Designing a nanobody against alkylmercury lyase

The target, an alkylmercury lyase (possibly a single domain) from the Terrabacteria group: MRVDVLVFEGCPNGDASWELVRRVAQEECPLAELRLVDVPDAESAERLRFLGSPSVQVDGEDIEASRLGDESFSYSCRVYRTEEGTSGAVPESLVREALRRRVAQP

The starting binder, a nanobody of 119 residues: QVQLQESGGGLVQAGGSLRLSCAASGSDFIFDVMGWYRQAPGKLRELVAAISYIGKAEYADSVKGRFTISRDNAKNTVYLQMNSLKAEDTAVYYCNAKNYSYRYRADYWGQGTQVTVSS

A model of the two together, with the target as the first chain:
């Protein structure tokens, strides 16, 4: 399993999103290969299926299930909706749910 | 400079046990993941077991129930208890340690220790 954290340079939420994924992976799947992926331009955003900064993909699939089939790839900031409002940071629940789906159910 | 030193390998009869140890030196941080891989002649290196710094372990199917991985964070050391050894467990066993800090990501390997299981 590979978990990619995709950011553009200067993303204010890159460090926090990486550290969140790092911690949740320790708890859920320590064998996951974690990668920090730099997205330098719009062409790269298309090629990497990047939905804005920061993004998290598990084996190339974005962790946000509601965006499944969304092909609006963009070299732009990303906003996530949470129970407490909107945020530029990746929500912990999305990361944990995505990793748990990849770990075999008992 | 980070160095991993394996110990505890050797020759053992089938059905026997060995305990591998791997101590990390040259690091003042706790590794995110430590683990054991093995490589038999003519085969690819394969995962045996891995353990996170919080103690969550994962095992290859071929060793589940026979091998137990553990770590001592204070000693920066990982262990592999190998029970009910089989001839197919014969391989060079390599220690691995991973650091996933945002500014520095690194993957370290030991030199390997030979485990030979006689039938």
């Amino acid at each position: 399993m590979r978990v990619d954290v995709l950011v553009f340079e200067g993303c204010p939420n890159g460090d926090a999103s990486w550290e969140l994924v790092r911690r949740v992976a320790q708890e859920e799947c320590p064998l996951a290969e974690l990668r920090l992926v730099d997205v330098p331009d719009a062409e790269s955003a298309e090629r990497l299926r990047f939905l804005g900064s920061p993004s998290v993909q598990v084996d190339g699939e974005d962790i946000e299930a509601s965006r499944l089939g969304d092909e609006s790839f963009s070299y732009s900031c990303r906003v996530y909706r949470t129970e407490e409002g909107t945020s530029g940071a990746v929500p912990e629940s999305l990361v944990r749910e995505a990793l748990r789906r990849r770990v075999a159910q008992p | 400079q980070v160095q991993l030193q394996e110990s505890g390998g050797g020759l053992v009869q089938a059905g026997g046990s060995l305990r591998l140890s791997c101590a990390a030196s040259g690091s003042d941080f706790i590794f995110d993941v430590m683990g054991w891989y093995r490589q038999a002649p003519g085969k690819l290196r394969e995962l045996v077991a891995a353990i996170s710094y919080i103690g969550k372990a994962e095992y290859a199917d071929s060793v589940k129930g026979r091998f137990t991985i553990s770590r001592d964070n204070a000693k920066n050391t990982v262990y592999l208890q190998m029970n009910s050894l089989k001839a197919e467990d014969t391989a060079v066993y390599y220690c691995n340690a991973k650091n996933y800090s945002y500014r520095y990501r690194a993957d370290y390997w030991g030199q390997g220790t030979q485990v030979t299981v006689s039938s």

The site covers a helical stretch of the target (G14, D15, W18, E19, R22, Q26, E27, E28), the loop that follows (P30, L31, A32) and part of a strand (E33, L34, L36). Of the nanobody's three binding loops, CDR1 meets target R22, Q26 and P30, CDR2 lies along target Q26 to L31, and CDR3 covers target W18 and its surroundings.

All structures and changes in binding here come from computation, not from experiment. Residues are numbered sequentially along each chain, without an antibody numbering scheme. Every swap is in the binder, and each variant is built on and compared with the current lead, initially the starting nanobody.

1. D32Y/A50Y/E58W: is predicted binding stronger or weaker? Binder D32, in CDR1, lies against target R22 and Q26, with a salt bridge to the first and a hydrogen bond to the second. In CDR2, A50 touches target L31, and E58 touches target P30 and L31. Result: Much weaker. No reliable pose emerges. The lost charge pair or crowding by three aromatic rings could be responsible.

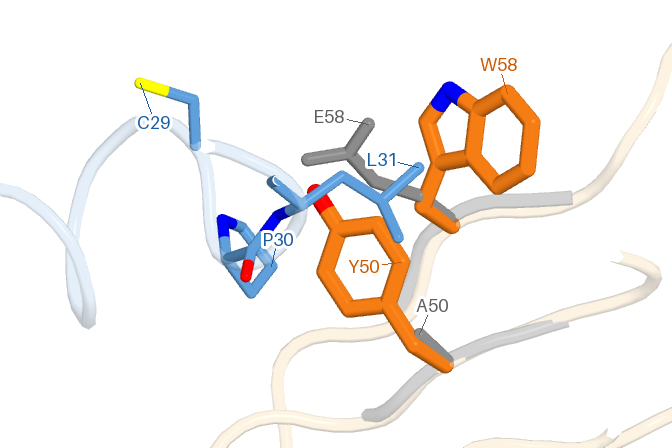
E58W and A50Y laid onto the earlier pose near target P30 and L31, with old side chains gray, new ones orange and target residues blue. Dashes in these pictures mark polar contacts in a single prediction; the text follows the consensus of the predictions, so the two can differ.

2. Is the computed effect of S52L/E58Q/Y100W on affinity positive, negative or null? Binder S52, in CDR2, hydrogen-bonds to the backbone of target Q26 and, like E58, touches target P30. Y100, in CDR3, rests against target W18, R22 and L34, and its backbone hydrogen-bonds to the first two. Result: Strongly negative. The binder cannot be placed with confidence. Leucine lacks serine's hydroxyl and tryptophan may be too large, but no swap is isolated.

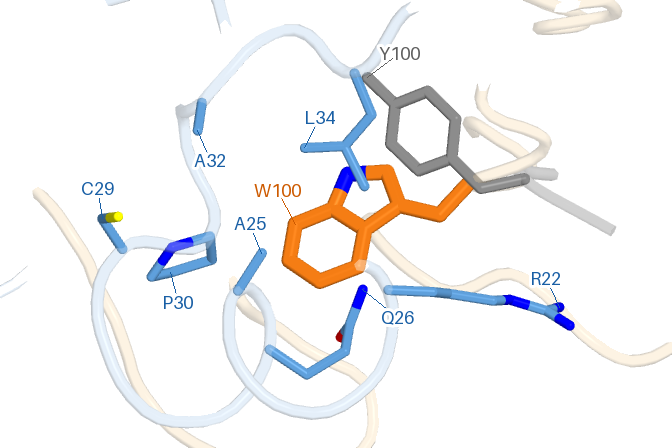
Y100W laid onto the earlier pose, with target R22, Q26, P30 and L34.

3. S52D/I54P/Y100L: good idea or bad idea for binding? Binder S52 and I54 both touch target Q26, I54 also reaches target E27, and Y100 covers target W18, R22 and L34. Result: Bad idea; predicted binding drops sharply. The new contacts are uncertain. Aspartate brings negative charge near the target's glutamates, proline may distort CDR2, and leucine removes a ring.

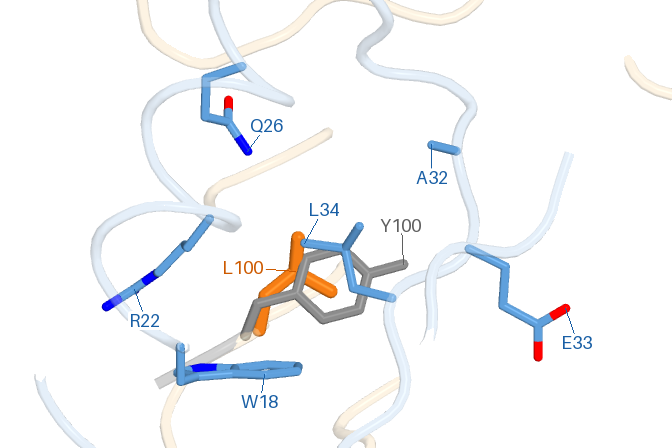
Y100L laid onto the earlier pose, with target W18, R22, Q26 and L34.

4. Would D32Q/S52R/Y102R be likely to compromise the binder's hold? Binder D32 pairs with target R22, S52 bonds to target Q26, and Y102, in CDR3, spreads over target G14, D15, W18 and L36. Result: Yes, severely, by prediction. There is no dependable pose to inspect. Removing an acid and adding two arginines may be unfavorable near target R22, and lost aromatic packing could also matter.

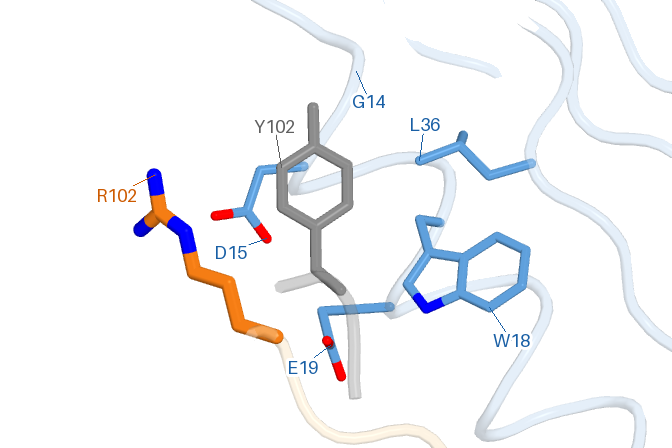
Y102R laid onto the earlier pose, with target G14, D15, W18, E19 and L36.

5. E58V costs the binder some predicted binding: true or false? Binder E58 lies against P30 and L31 in the target's loop. Result: False; modelled binding improves, and this variant becomes the current lead. V58 touches the same two residues, while binder K56 loses contact with target E28. Proline and leucine offer a nonpolar surface, which probably suits a compact hydrophobic side chain better than a carboxylate that prefers water.

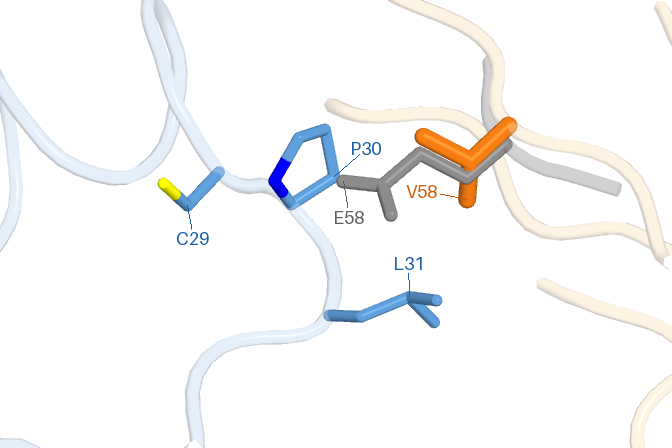
E58V beside target C29, P30 and L31.

6. Which word fits the predicted binding of Y100Q, stronger or weaker? Binder Y100 sits against target W18, R22 and L34. Result: Weaker. Q100 keeps the backbone hydrogen bonds to target W18 and R22, but its packing shrinks to target L34 alone. The tyrosine side chain therefore seems to contribute something beyond those bonds.

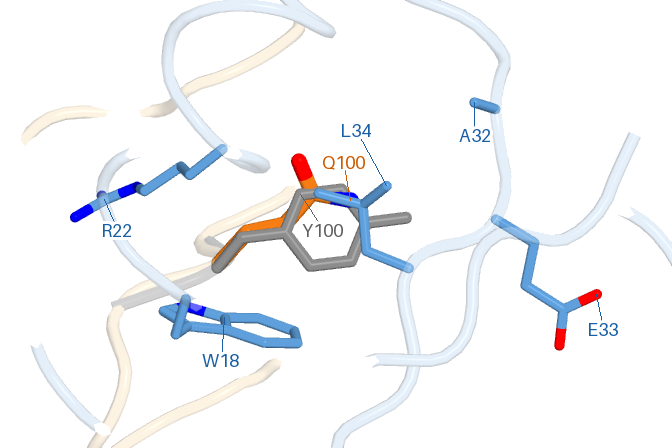
Y100Q among target W18, R22 and L34.

7. Is the expected effect of K56T/Y100F positive, negative or null? In the current lead, K56 of CDR2 touches target P30, and Y100 meets target W18, R22 and L34. Result: Negative, by a wide margin. The prediction settles on no clear pose. Phenylalanine lacks only tyrosine's hydroxyl, so that group may matter, but the shortened side chain at position 56 could also explain the loss.

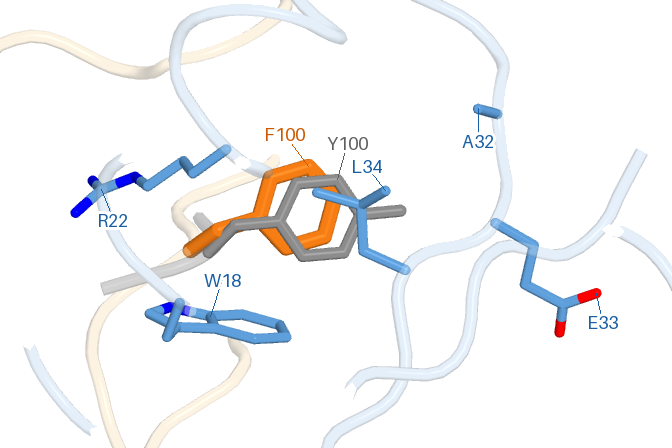
Y100F with target W18, R22, A32, E33 and L34.

8. Is D32W/Y100F a good or a bad idea for binding? Binder D32 has its salt bridge to target R22 and hydrogen bond to target Q26, and Y100 leans on the same arginine. Result: Bad idea; computed affinity falls steeply. No trustworthy contacts can be read. Tryptophan cannot replace the charge pair, and Y100F is shared with variant 7, but neither swap is tested alone.

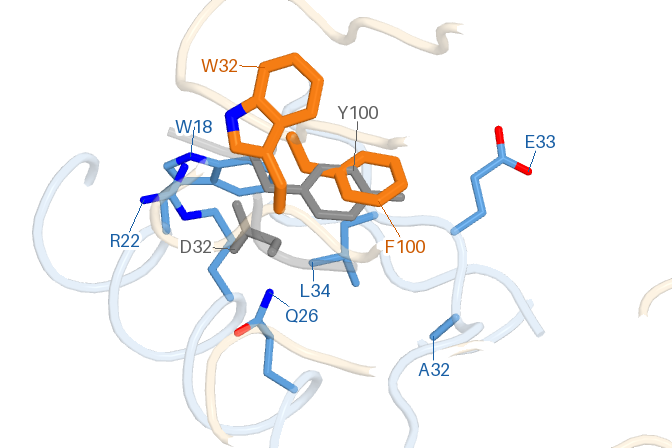
Y100F and D32W around target W18, R22, Q26 and L34.

9. Would Y100S be likely to loosen the binder's hold? Binder Y100 supplies both backbone hydrogen bonds and a broad side chain around target W18, R22 and L34. Result: Yes, the predicted hold is far weaker. The binder's placement becomes uncertain. Serine has a hydroxyl too, but probably lacks the reach and surface to stand in for tyrosine.

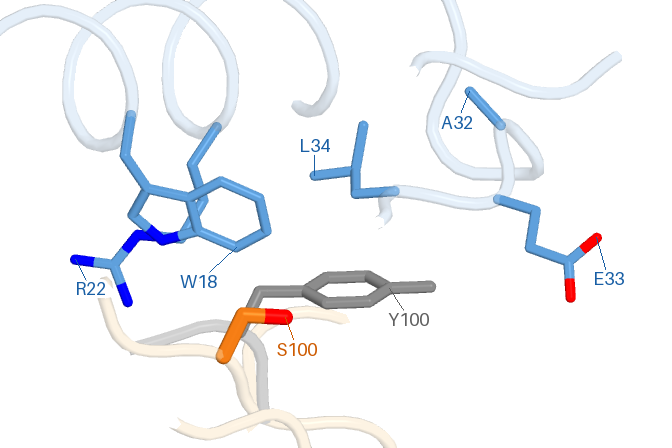
Y100S near target W18, R22 and L34.

10. Y100L on its own sacrifices some binding: true or false? The binder's tyrosine again starts out against target W18, R22 and L34. Result: True, and the predicted loss is large. L100 retains the backbone hydrogen bonds but packs only against target R22, while binder A50 picks up target L31. Leucine fares worse than polar glutamine, suggesting that this spot needs more than hydrophobicity, perhaps tyrosine's flat shape, length and polar tip together.

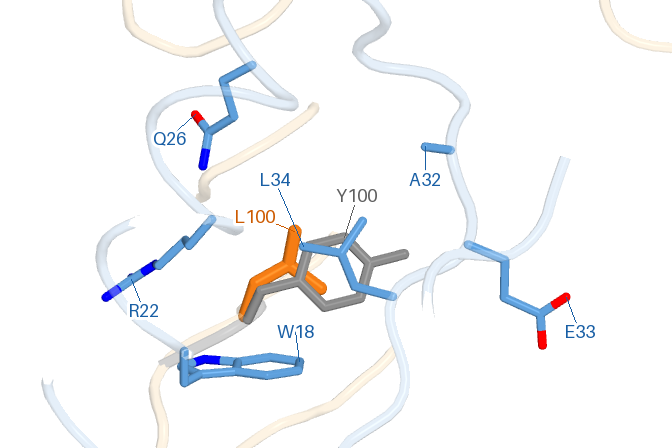
Y100L with target W18, R22, Q26 and L34.

11. Does Y53S/I54V make modelled binding stronger or weaker? In the current lead's CDR2, Y53 only grazes target Q26, while I54 rests on target Q26 and E27. Result: Stronger, and both swaps join E58V in the current lead. S53 hydrogen-bonds to target Q26, V54 keeps isoleucine's contacts, and binder D32 regains packing against target Q26. Trading an underused ring for a small polar partner plausibly helps, though the swaps cannot be credited separately.

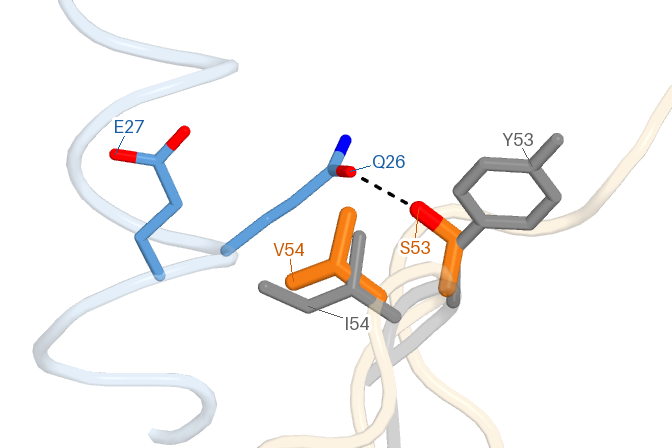
Y53S and I54V beside target Q26 and E27.

12. Is the predicted effect of N99Y/S101G/D107N positive, negative or null? In CDR3, N99 hydrogen-bonds to target R22, S101 brushes target W18 and R22, and D107 has no consistent contact. Result: Positive, and all three are carried into the current lead. Y99 loses the hydrogen bond and only skims target R22, G101 touches as lightly as serine, and N107 stays unengaged. The contacts do not explain the gain; an effect on the loop's shape is one possibility.

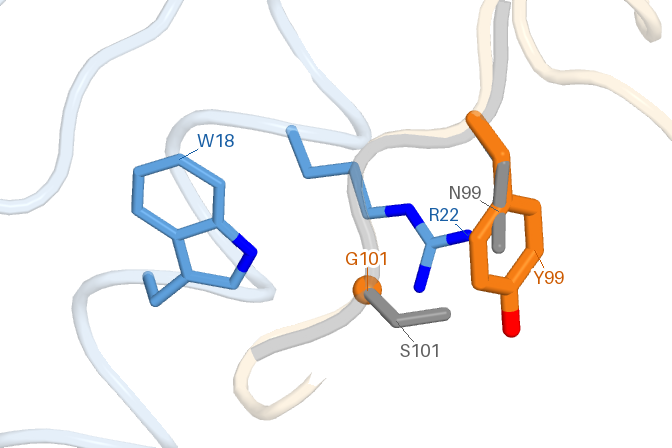
N99Y and S101G near target W18 and R22.

13. D32R/S53L/V58K: good idea or bad idea for binding? Binder D32 pairs with target R22, both D32 and S53 hydrogen-bond to target Q26, and V58 covers target P30 and L31. Result: Bad idea; expected binding drops a long way. No convincing pose is found. All three swaps plausibly conflict with the site: arginine faces another arginine, leucine removes a hydroxyl, and lysine puts charge on a nonpolar patch.

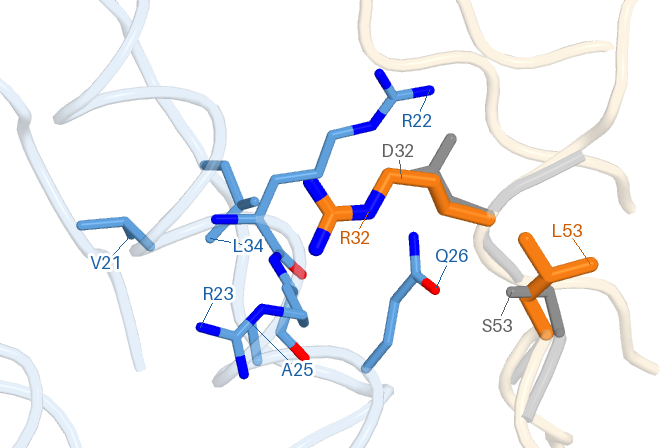
D32R and S53L laid onto the earlier pose, with target R22, R23, A25 and Q26.

14. Would F31I be likely to compromise the hold on the target? Binder F31 neighbors D32 in CDR1 but makes no lasting contact with the target. Result: Unlikely; the predicted hold stays about the same, and the swap is not kept. I31 is no more engaged, so this exchange of hydrophobic residues probably falls outside the working interface.

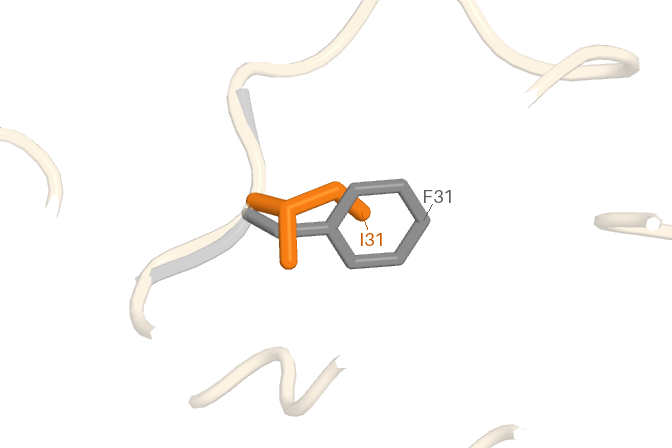
F31I, with no target residue close enough to be drawn.

15. V33I/Y100L/Y102P gives up some binding: true or false? Binder V33, in CDR1, touches target P30. Y100 meets target W18, R22 and L34, and Y102 meets target G14, D15, W18 and L36. Result: True; computed binding is far weaker. I33 keeps its contact, L100 keeps its backbone bonds but packs only against target L34, and P102 touches just target W18 and E19. Binder R103 gains a salt bridge to target D15, while binder K56 leaves target E27. Losing both rings probably costs packing, although Y100L alone is already very damaging in variant 10.

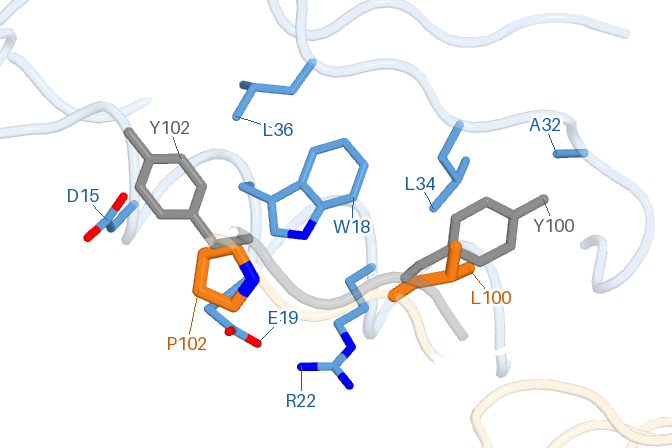
Y100L and Y102P among target D15, W18, E19, R22, L34 and L36.

16. Is predicted binding stronger or weaker with R105Y? Binder R105, in CDR3, lies against target W18 and L36. Result: Neither; it is about equal, and the current lead stands. Y105 finds no stable contact, and binder Y100 loses its packing against target W18 and R22. Meanwhile, binder R103 reaches target L36 and forms a salt bridge with target D38, which may offset those losses.

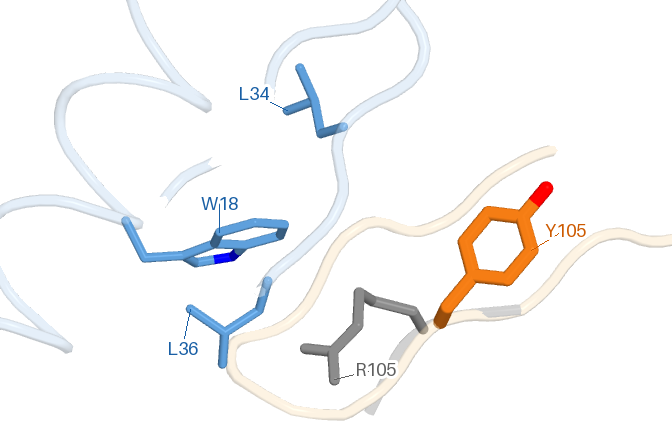
R105Y near target W18, L34 and L36.

17. Is the modelled effect of S52G/S53V/R105L positive, negative or null? Binder S52 and S53 both hydrogen-bond to target Q26, S52 also touches target P30, and R105 meets target W18 and L36. Result: Negative. G52 hardly reaches target Q26 and P30, V53 contacts Q26 and bonds to it through the binder's backbone, and L105 keeps only target W18. Binder D32 loses its hydrogen bond to target Q26, while binder R103 gains target L36 and a salt bridge to target D38. A thinner polar network around target Q26 is a likely cause, though no swap is isolated.

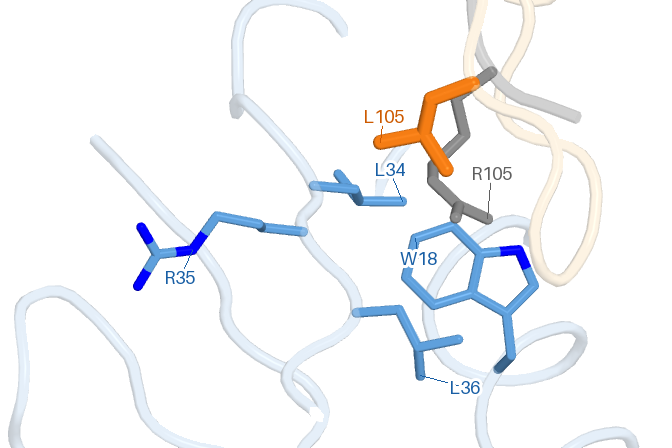
R105L near target W18, L34, R35 and L36.

The best design overall is variant 12, which carries Y53S/I54V/E58V/N99Y/S101G/D107N. It is predicted to bind far better than the starting nanobody, and its interface is modelled with confidence.

Its sequence: QVQLQESGGGLVQAGGSLRLSCAASGSDFIFDVMGWYRQAPGKLRELVAAISSVGKAVYADSVKGRFTISRDNAKNTVYLQMNSLKAEDTAVYYCNAKYYGYRYRANYWGQGTQVTVSS

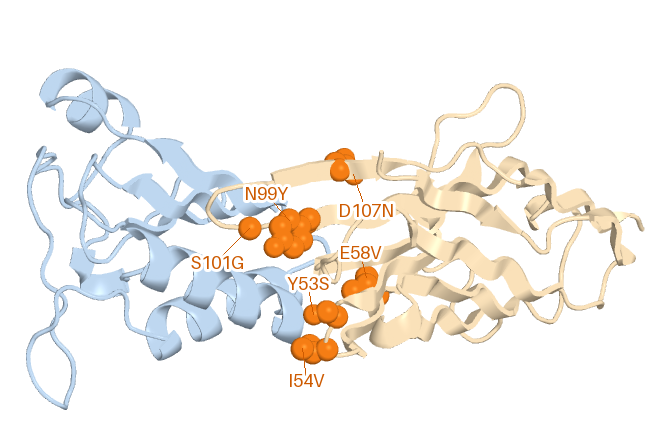
The whole final complex, with the target pale blue, the binder pale orange and side chains that differ from the start as orange spheres.

What does this target want from a binder? Around target W18, the predictions favor tyrosines at binder positions 100 and 102. The evidence is firmest for Y100, where glutamine, serine and leucine each weaken predicted binding on their own; Y102 is changed only alongside other swaps. At target R22 and Q26, they favor an acidic D32 and small hydrogen-bonding serines at binder positions 52 and 53, with V54 alongside, although this rests on combined swaps. At the nonpolar target P30 and L31, they favor a compact hydrophobic V58 over glutamate, with binder V33, L47 and K56 completing the contact.

The binder trio Y99, G101 and N107 is favored as a set despite little direct contact, while F31I and R105Y make little predicted difference. The predictions argue against replacing Y100, and against combinations that remove the salt bridge to target R22, strip hydrogen bonds from target Q26, or put bulk or charge at binder positions 52 and 58.